Reshaping an antibody interface on a bacterial nucleotidyl transferase domain

The surface this antibody covers is the end of a helix, the loop and strand that follow it, and the edge of a second loop nearby. It mixes exposed leucines with polar and charged side chains and open backbone. It belongs to a bacterial polymerase nucleotidyl transferase domain-containing protein, and the binder is an Fv made of a heavy and a light variable domain. All structures and effects here come from computational prediction, and none is measured.

Target sequence: MKTSIDKAREYADVLRTKLGARLMSVVLFGSQARGDAREGSDYDFLVVVDKRTQDVREAVLDAGVEMLNRYDQLFGALLYSEAEWQESRRFPIGWNIQREGIVL

Starting binder: VH: QVQLQQPGAELVKPGASVKLSCKASGYTITDFGMHWVKQRPGRGLEWIGRINQKYDTLAYNEKFKSKATLTVDKPSSTAYMALSSLTSADSAVYYCARYPGPSSVMMAYWGQGTTLTVSS VL: QAVVTQESALTTSPGETVTLTCRSSTGAVYSAPLNNWVQEKPDHLFTGLIGGRFKRHPGVPARFSGSLIGDKAALTITGGQTEDEAIYFCALFIHRTWVFGGGTKLTVL

Folding the sequences together gives this model.
């Protein structure tokens, strides 16, 4: 049986395979990170990359579809460039990720 | 070329069970997931569930979890959906629909559907 | 209980561009919604058009394209043809369930 954190790490590994050096950070947040997820709850990730190009967007979506195929759960990604992530840290979503996030 | 063959019609009595078939050709049935979809006459679509033998997984719409059972038989290249305790509400057209590729859960290739009539 | 909403009917003409939309009652928060676009022609002939990251399936004409417009999934037919007259269903993946919209009847006159 795989835990929530085991599945989250599996997603991060899929992202690393697809993105290589383009991938800067993967952070699990939301109910799965807090430990209050109900069975079947979605996963929420911050995915930070060097640039948000079309091929990066496609790779991140493909990673989510692969996890959906494996587990029937949505692995949702908030895809930011590094600059966009630094900007978002001033807003509530950035505060929540910084407070509760698990770096993978 | 991917093809999904379903029988055109099934007539069954209330209270019975039925096993609807979907024969796949043009690919290895266990390499891709398969969805099942219900269409009531003249109306929209309901997703019943999917089976993916590659990952040994089953997923059901909660509404159908006690009604439908999905299986795959690799030797005959056939996916099956068993429906139990049939009532008139189960009268509908039922489709199988295959994934477009190994990294997808979409409904790309569809069978022609089996019309199930549940009638006294 | 998630609801997926589509226009009930749209009318277009050959050569015109038309866009069909698909909205979830639950909304997308962090990524583009996962969706399917499926065409139903007479006698229960279903064909998957677009899925995943708005990717056309093999054999689907290039005039069909998918996109995200705000919080809606969209199917655009650029330069519609008479053979595009059909019912178009959207399906979204919501809380472990594929949920179909009611379908849009597209008439091409």
């Amino acid at each position: 049986m795989k835990t929530s954190i085991d599945k989250a790490r599996e997603y991060a590994d899929v992202l690393r395979t697809k993105l290589g050096a383009r991938l800067m950070s993967v952070v699990l947040f939301g109910s799965q990170a807090r430990g209050d997820a109900r069975e079947g709850s979605d996963y929420d990730f911050l995915v930070v990359v060097d640039k948000r190009t079309q091929d990066v967007r496609e790779a991140v979506l493909d990673a989510g579809v692969e996890m959906l195929n494996r587990y029937d759960q949505l692995f949702g990604a908030l895809l930011y460039s590094e600059a966009e992530w630094q900007e978002s840290r001033r807003f509530p979503i950035g505060w929540n990720i910084q407070r509760e996030g698990i770096v993978l | 070329q991917v093809q999904l063959q379903q029988p055109g019609a099934e007539l069954v009595k209330p209270g019975a069970s039925v096993k609807l078939s979907c024969k796949a050709s043009g690919y290895t049935i266990t390499d891709f997931g398969m969805h099942w979809v219900k269409q009531r006459p003249g109306r929209g679509l309901e997703w019943i569930g999917r089976i993916n033998q590659k990952y040994d997984t089953l997923a059901y719409n909660e509404k159908f979890k006690s009604k439908a059972t999905l299986t795959v038989d690799k030797p005959s290249s056939t996916a099956y959906m068993a429906l139990s305790s049939l009532t008139s509400a189960d009268s509908a057209v039922y489709y199988c629909a295959r994934y477009p590729g190994p990294s997808s859960v979409m409904m790309a290739y569809w069978g022609q559907g089996t019309t199930l009539t549940v009638s006294s | 209980q998630a609801v997926v909403t589509q226009e009930s009917a749209l009318t277009t003409s050959p050569g015109e561009t038309v866009t069909l939309t698909c909205r979830s009652s639950t909304g997308a928060v962090y990524s583009a919604p996962l969706n399917n676009w499926v065409q139903e022609k007479p006698d229960h002939l279903f064909t998957g058009l677009i899925g995943g990251r708005f990717k056309r399936h093999p054999g689907v004409p290039a005039r069909f394209s998918g996109s995200l417009i705000g919080d809606k999934a969209a199917l655009t037919i650029t330069g519609g043809q008479t053979e595009d007259e059909a019912i178009y269903f959207c399906a979204l993946f919501i809380h472990r369930t594929w949920v179909f919209g009611g379908g849009t009847k597209l008439t091409v006159l």

Numbering runs sequentially along each chain rather than by an antibody scheme. Binder residues are marked heavy or light, and unmarked residues are the target's. Each round edits the template, meaning the best design so far, and is judged against it.

In round 1, the binder is altered by heavy T57S, at a CDR-H2 threonine that only grazes R70. Its predicted grip on the target tightens greatly. The serine hydrogen-bonds to the R70 backbone, heavy Y55 shifts from N69 to Y71, and the backbones of heavy G101 and heavy S104 bond to N69. Dropping the threonine's methyl group may let the loops settle closer around the helix end. This design becomes the template.

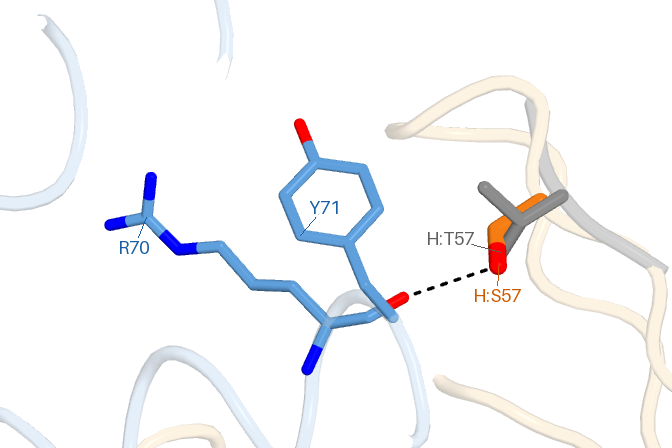
Heavy T57S near R70 and Y71, with the old binder laid onto the new pose, the old side chain gray, the new one orange and target residues blue. Each close-up shows one of several predicted models, with close polar atoms joined by dashes; a bond that most other predictions lack is treated as absent in the text.

Round 2 tries heavy H35R + heavy S104V + light P33I + light F93N. Heavy H35 brushes D72, heavy S104 bonds to N69, light P33 rests on V65, and light F93 covers L68, D72 and L74. On a quick computed pass, the set seems to hurt binding badly. Heavy R35 gains a salt bridge to D72 and light I33 reaches the leucines, but heavy V104 loses the N69 bond and light N93 hardly makes contact. A polar side chain may be poor cover for those leucines.

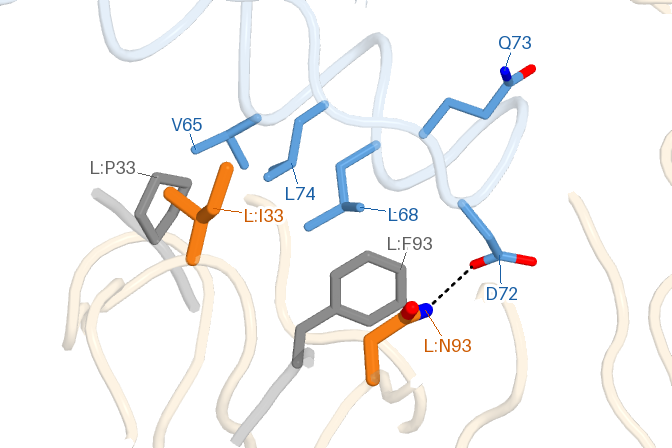
Light P33I + light F93N with V65, L68, D72 and L74.

Round 3 brings light V29S + light L34Y + light I94F + light H95Q. Of the old residues, only light L34 in CDR-L1 reaches the target, skimming L68 and L74. Predicted affinity increases relative to the template. The tyrosine lies across G64, V65, L68 and L74 and hydrogen-bonds to the L61 backbone, although heavy S57 loses its bond. A broad ring suits the space that a glycine leaves on a helix, so it is the likeliest contributor, but it is not tested alone. All four edits are carried forward.

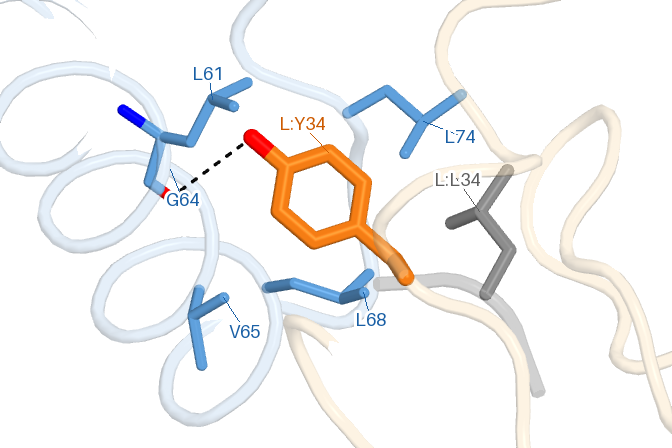
Light L34Y with L61, G64, V65, L68 and L74.

Round 4 is heavy S103Y + light Y30R + light F54N. Heavy S103 grazes the helix, light Y30 sits on L74 and G76, and light F54 has no steady contact. Modelled binding drops steeply. Light R30 forms salt bridges with D42 and D44, while the other new residues barely reach the target. Light Y34 and light R96 lose their bonds to the backbone of L61 and D72, and the cost cannot be assigned to any one edit.

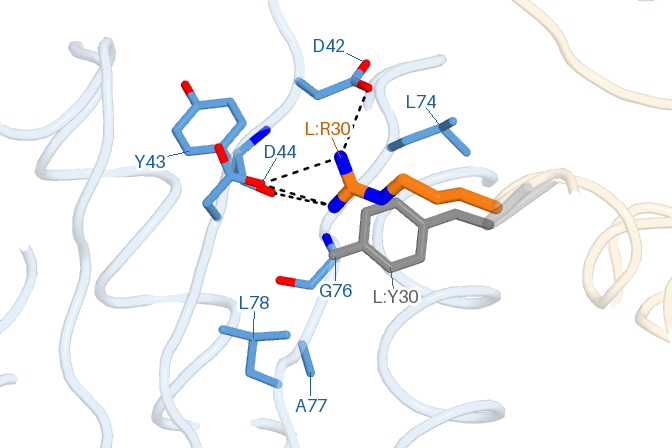
Light Y30R with D42, D44, L74 and G76.

Round 5 combines heavy R50W + heavy Y55N + light R53S. Heavy R50 pairs with D72 and bonds to the N69 backbone, and heavy Y55 leans on R70 and Y71. Light R53, in CDR-L2, lies along E58, L61 and V65 and pairs with D62. The variant is predicted to fall far short of the template. It cannot be placed reliably on the target, so its contacts are unknown. Giving up salt bridges and an aromatic contact together may be too much.

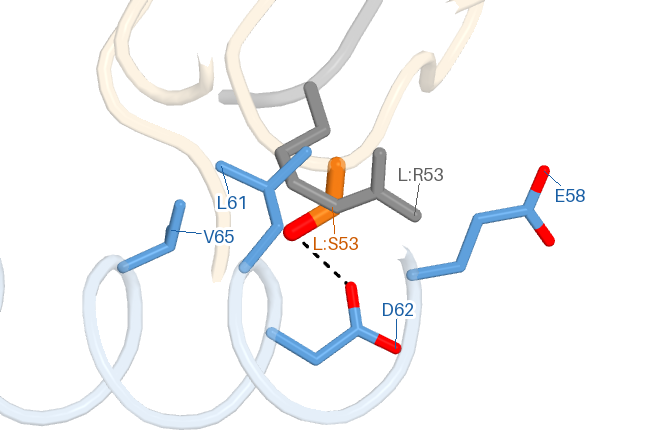
Light R53S with E58, L61, D62 and V65.

Round 6 makes heavy R50N + heavy Y55K + heavy Y99H + light Y30M. The heavy residues being replaced hold N69, R70, Y71 and D72, and light Y30 covers L74 and G76. The variant shows sharply reduced predicted binding. Heavy N50 hydrogen-bonds to D72 without the salt bridge, heavy H99 stays on N69, and light M30 loses steady contact. Heavy K55 pairs with E10 but puts positive charge beside R70, which may cancel that benefit.

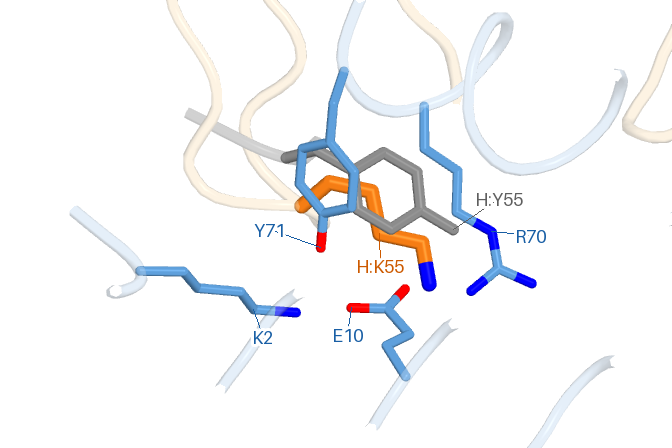
Heavy Y55K with K2, E10, R70 and Y71.

In round 7, the binder is altered by heavy Y55V + light Y34S + light R96N. The tyrosines flank the helix, and light R96 in CDR-L3 touches G40 and Q73 while bonding to the backbone of Y71 and D72. The modelled grip loosens greatly. Heavy V55 and light S34 scarcely touch the target, light N96 keeps only G40, and the pose shifts. Shorter side chains probably cannot span these gaps.

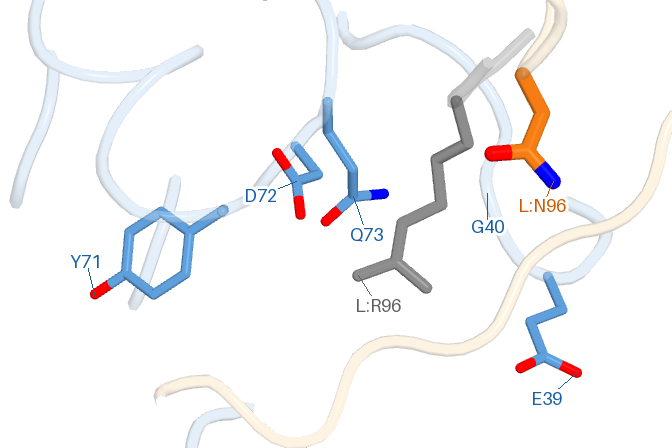
Light R96N with G40, Y71, D72 and Q73.

Round 8 tests heavy N52L alone, replacing a CDR-H2 asparagine that hydrogen-bonds to the backbone of N69 and R70. At a glance, the prediction is that it seriously hurts binding. Leucine rests against R70 but cannot make those bonds, and a restored bond from heavy S57 does not compensate. The last turn of a helix leaves carbonyls exposed, so this position probably needs a hydrogen-bond donor.

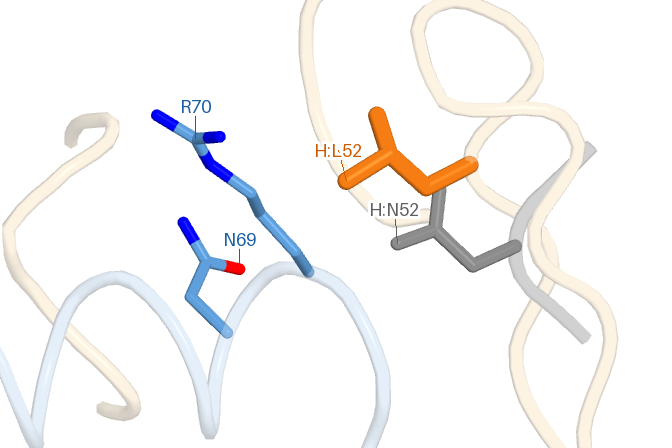
Heavy N52L with N69 and R70.

Round 9 applies heavy A59Y + heavy Y99Q + light Y34I + light W98I. Heavy A59 touches D72, heavy Y99 touches N69, light Y34 spans the hydrophobic patch, and light W98 skims L68. Computed affinity decreases sharply from the template's, and no trustworthy pose emerges. Losing aromatic rings while adding bulk beside D72 could spoil the fit, but there are no contacts to confirm it.

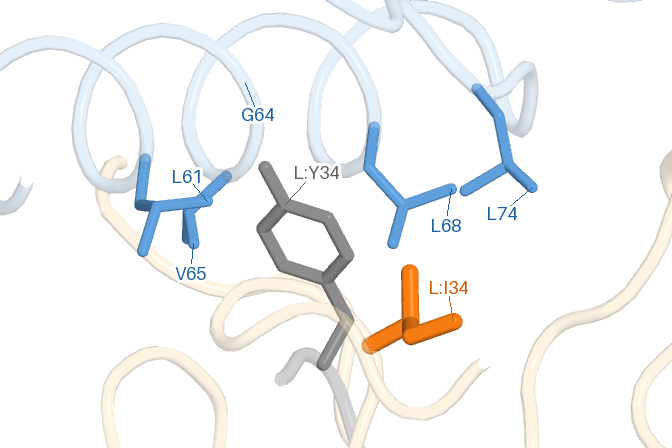
Light Y34I with L61, G64, V65, L68 and L74, the variant laid onto the earlier design's pose.

Round 10 takes heavy Y55S + heavy S104Y + light R53Y + light R96S. The old residues engage R70 and Y71, N69, the helix around D62, and the D72 loop, respectively. Expected binding drops a long way. The complex is too uncertain to read, plausibly because contacts all around the site are disturbed at once.

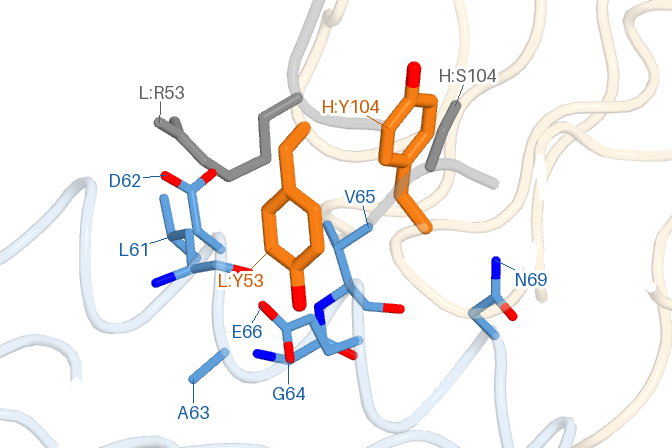
Light R53Y + heavy S104Y with L61, D62, V65 and N69, the variant laid onto the earlier design's pose.

Round 11 is heavy R50K + heavy A59S + heavy Y99L + light R96Q, replacing residues gathered around N69 and D72. The variant is predicted to underperform the template by a wide margin. Heavy K50 keeps the arginine's contacts, and heavy S59 adds a hydrogen bond to D72. However, heavy L99 slips back from N69 and light Q96 loses the loop backbone, which makes those edits the likelier causes.

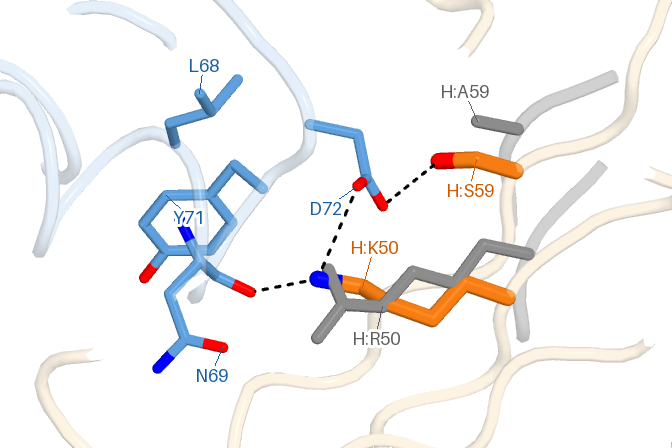
Heavy R50K + heavy A59S with L68, N69, Y71 and D72.

Round 12 introduces heavy A59D + light Y30H + light P33Y + light R53L. Heavy A59 meets D72, light Y30 meets L74 and G76, light P33 is now out of contact, and light R53 pairs with D62. The variant shows much weaker modelled binding. Heavy D59 sets negative charge against D72, a likely repulsion, and light H30 only brushes L74. Light L53 stays on L61 and V65, while light K55 takes over the D62 salt bridge.

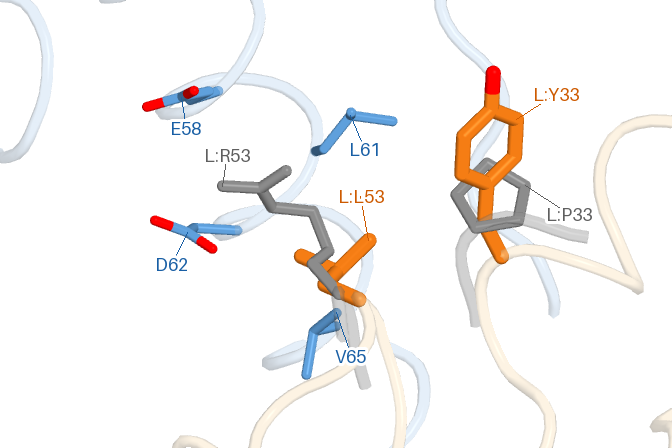
Light R53L + light P33Y with E58, L61, D62 and V65.

In round 13, the binder is altered by heavy Y55F + heavy G101V + heavy S104T + light P33K. Heavy Y55 lies on R70 and Y71, the two CDR-H3 residues bond to N69 through their backbones, and light P33 is free. The predicted grip loosens, though not drastically. The edited positions keep their contacts, so they do not explain the loss. Elsewhere, light Y34 loses its hold on L61 and G64.

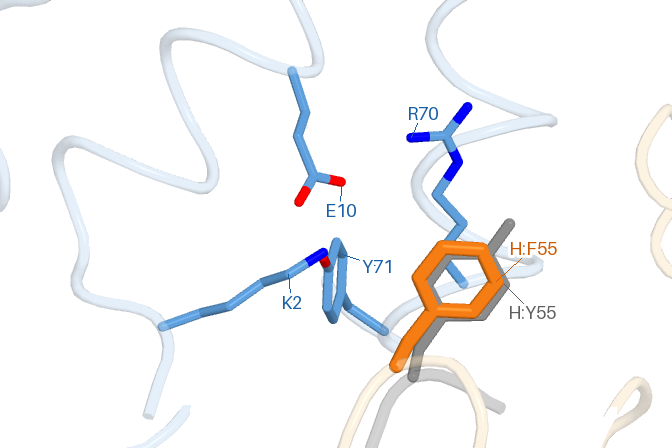
Heavy Y55F with K2, E10, R70 and Y71.

Round 14 tries heavy Y55N + heavy Y99W + heavy G101R + heavy S103R. Heavy Y55 contacts R70 and Y71, and the others sit at or near N69. A first look at the prediction suggests severe harm to binding. No dependable pose is found. Larger side chains may crowd CDR-H3 around N69, and the ring at heavy 55 is gone too.

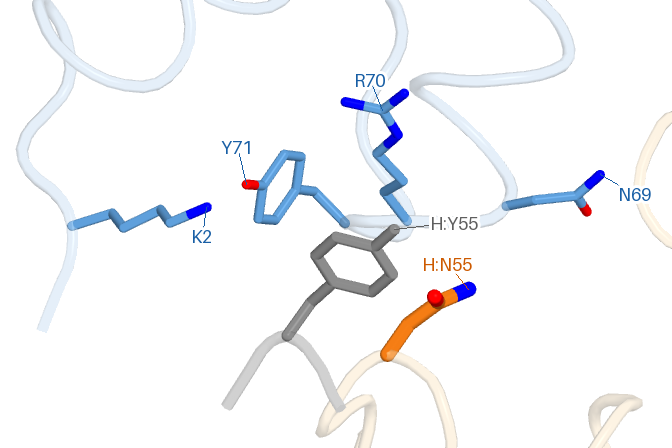
Heavy Y55N with K2, N69, R70 and Y71.

Round 15 isolates light R53L, removing the arginine that runs along the helix and pairs with D62. Against the template, predicted affinity decreases. Leucine touches L61, D62 and V65, and light K55 again supplies the salt bridge. Yet heavy S104, light Y34 and light R96 lose bonds to N69, L61 and Y71, suggesting that in this setting the swap unsettles the wider interface.

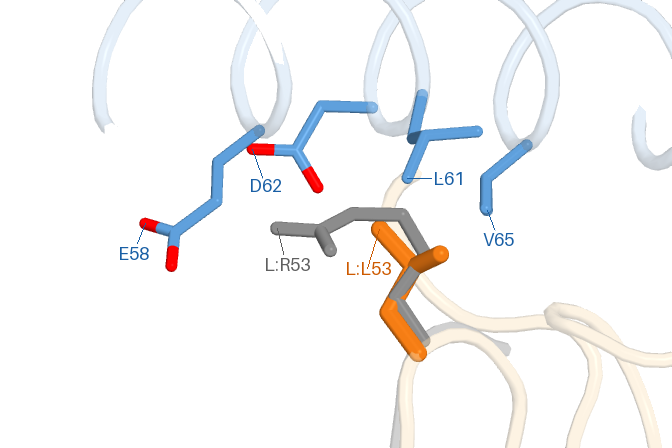
Light R53L with E58, L61, D62 and V65.

Round 16 combines heavy R50L + heavy D56T + light P33I + light G52Y. Heavy R50 holds N69 and D72, heavy D56 grazes M1, light P33 is free, and light G52 grazes V65. Computed binding drops heavily. Light Y52 gains a hydrogen bond to D62, but light Y34 loses L61 and G64, and heavy L50 merely rests on D72. Covering that carboxylate without a partner charge is probably costly.

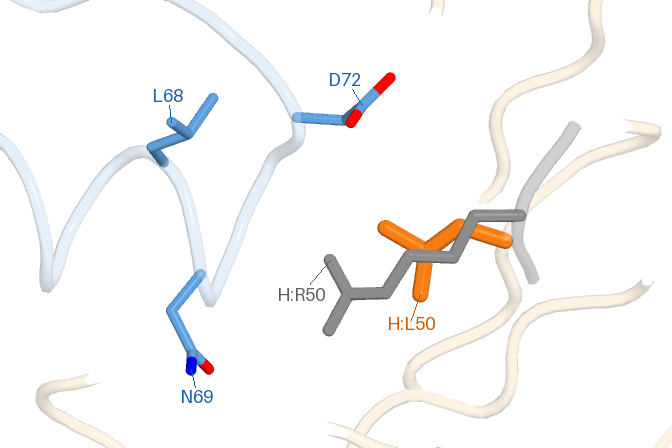
Heavy R50L with L68, N69 and D72.

Round 17 makes the single edit light R96W, at the arginine that bonds to the backbone of Y71 and D72. The variant is expected to bind far less well than the template. Tryptophan still touches G40 and Q73, but the backbone bonds vanish, as does the one from light Y34 to L61. Bulk evidently does not stand in for arginine's long reach and hydrogen-bond donors.

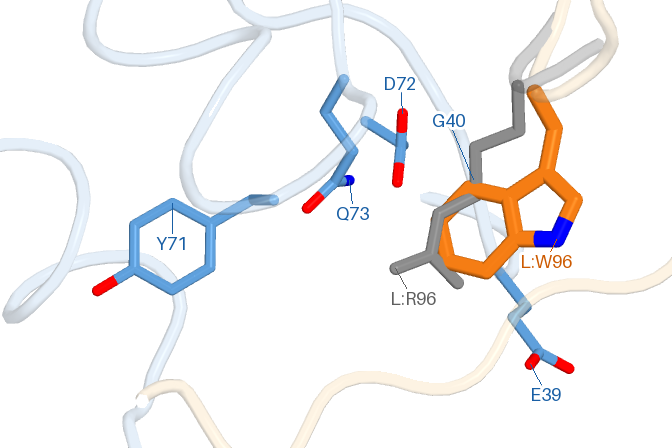
Light R96W with G40, Y71, D72 and Q73.

Round 18 is light Y30R + light R53L + light F93V. Light Y30 covers L74 and G76, light R53 pairs with D62, and light F93 spreads over L68, D72, Q73 and L74. The variant shows improved predicted binding. Light R30 forms salt bridges with D42 and D44 while still touching L74, light L53 rests on L61 and V65, and light V93 keeps both L68 and L74. Light W98 now hydrogen-bonds to D72, perhaps using room the phenylalanine vacates, while light R96 loses its D72 backbone bond and sits near the like charge of K7. Since light R53L loses alone and light Y30R appears in an earlier losing set, the gain seems to depend on context. All three edits are kept.

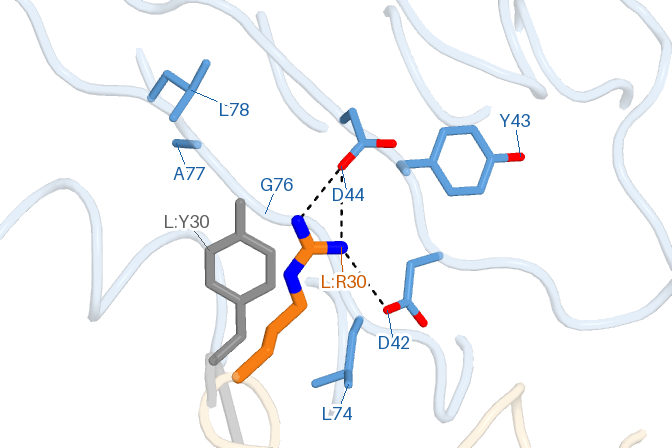
Light Y30R with D42, D44, L74 and G76.

This is the best design overall, with a confidently modelled interface and much stronger predicted binding than the start. It carries heavy T57S + light V29S + light Y30R + light L34Y + light R53L + light F93V + light I94F + light H95Q.

Final binder: VH: QVQLQQPGAELVKPGASVKLSCKASGYTITDFGMHWVKQRPGRGLEWIGRINQKYDSLAYNEKFKSKATLTVDKPSSTAYMALSSLTSADSAVYYCARYPGPSSVMMAYWGQGTTLTVSS VL: QAVVTQESALTTSPGETVTLTCRSSTGASRSAPYNNWVQEKPDHLFTGLIGGLFKRHPGVPARFSGSLIGDKAALTITGGQTEDEAIYFCALVFQRTWVFGGGTKLTVL

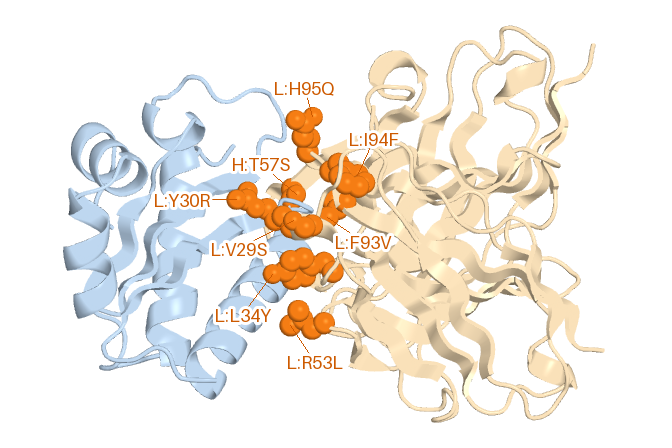
The whole final complex, with the target pale blue, the binder pale orange and side chains that differ from the start as orange spheres.

The predictions favor a binder that surrounds the helix end with hydrogen bonds. Heavy N52 and the small heavy S57 engage the backbone around N69 and R70, while heavy G101 and heavy S104 bond to N69 through their own backbones. A positive side chain at heavy 50 meets D72, and light R96 reaches the Y71 backbone and pairs with E39. Tyrosines at heavy 55 and heavy 99 are worth keeping, though they are only ever changed alongside other edits.

On the patch formed by L61, V65, L68 and L74, the predictions favor a broad ring at light 34 with nonpolar support from heavy V105 and light 93. Arginine at light 30, facing D42 and D44, is favored only in combination with light L53 and light V93. They disfavor trading backbone hydrogen bonds for hydrophobic bulk at heavy 52 or light 96 and, less certainly, placing like charges beside R70 or D72 or crowding CDR-H3. A new salt bridge is no guarantee of better predicted binding when existing contacts are lost along the way.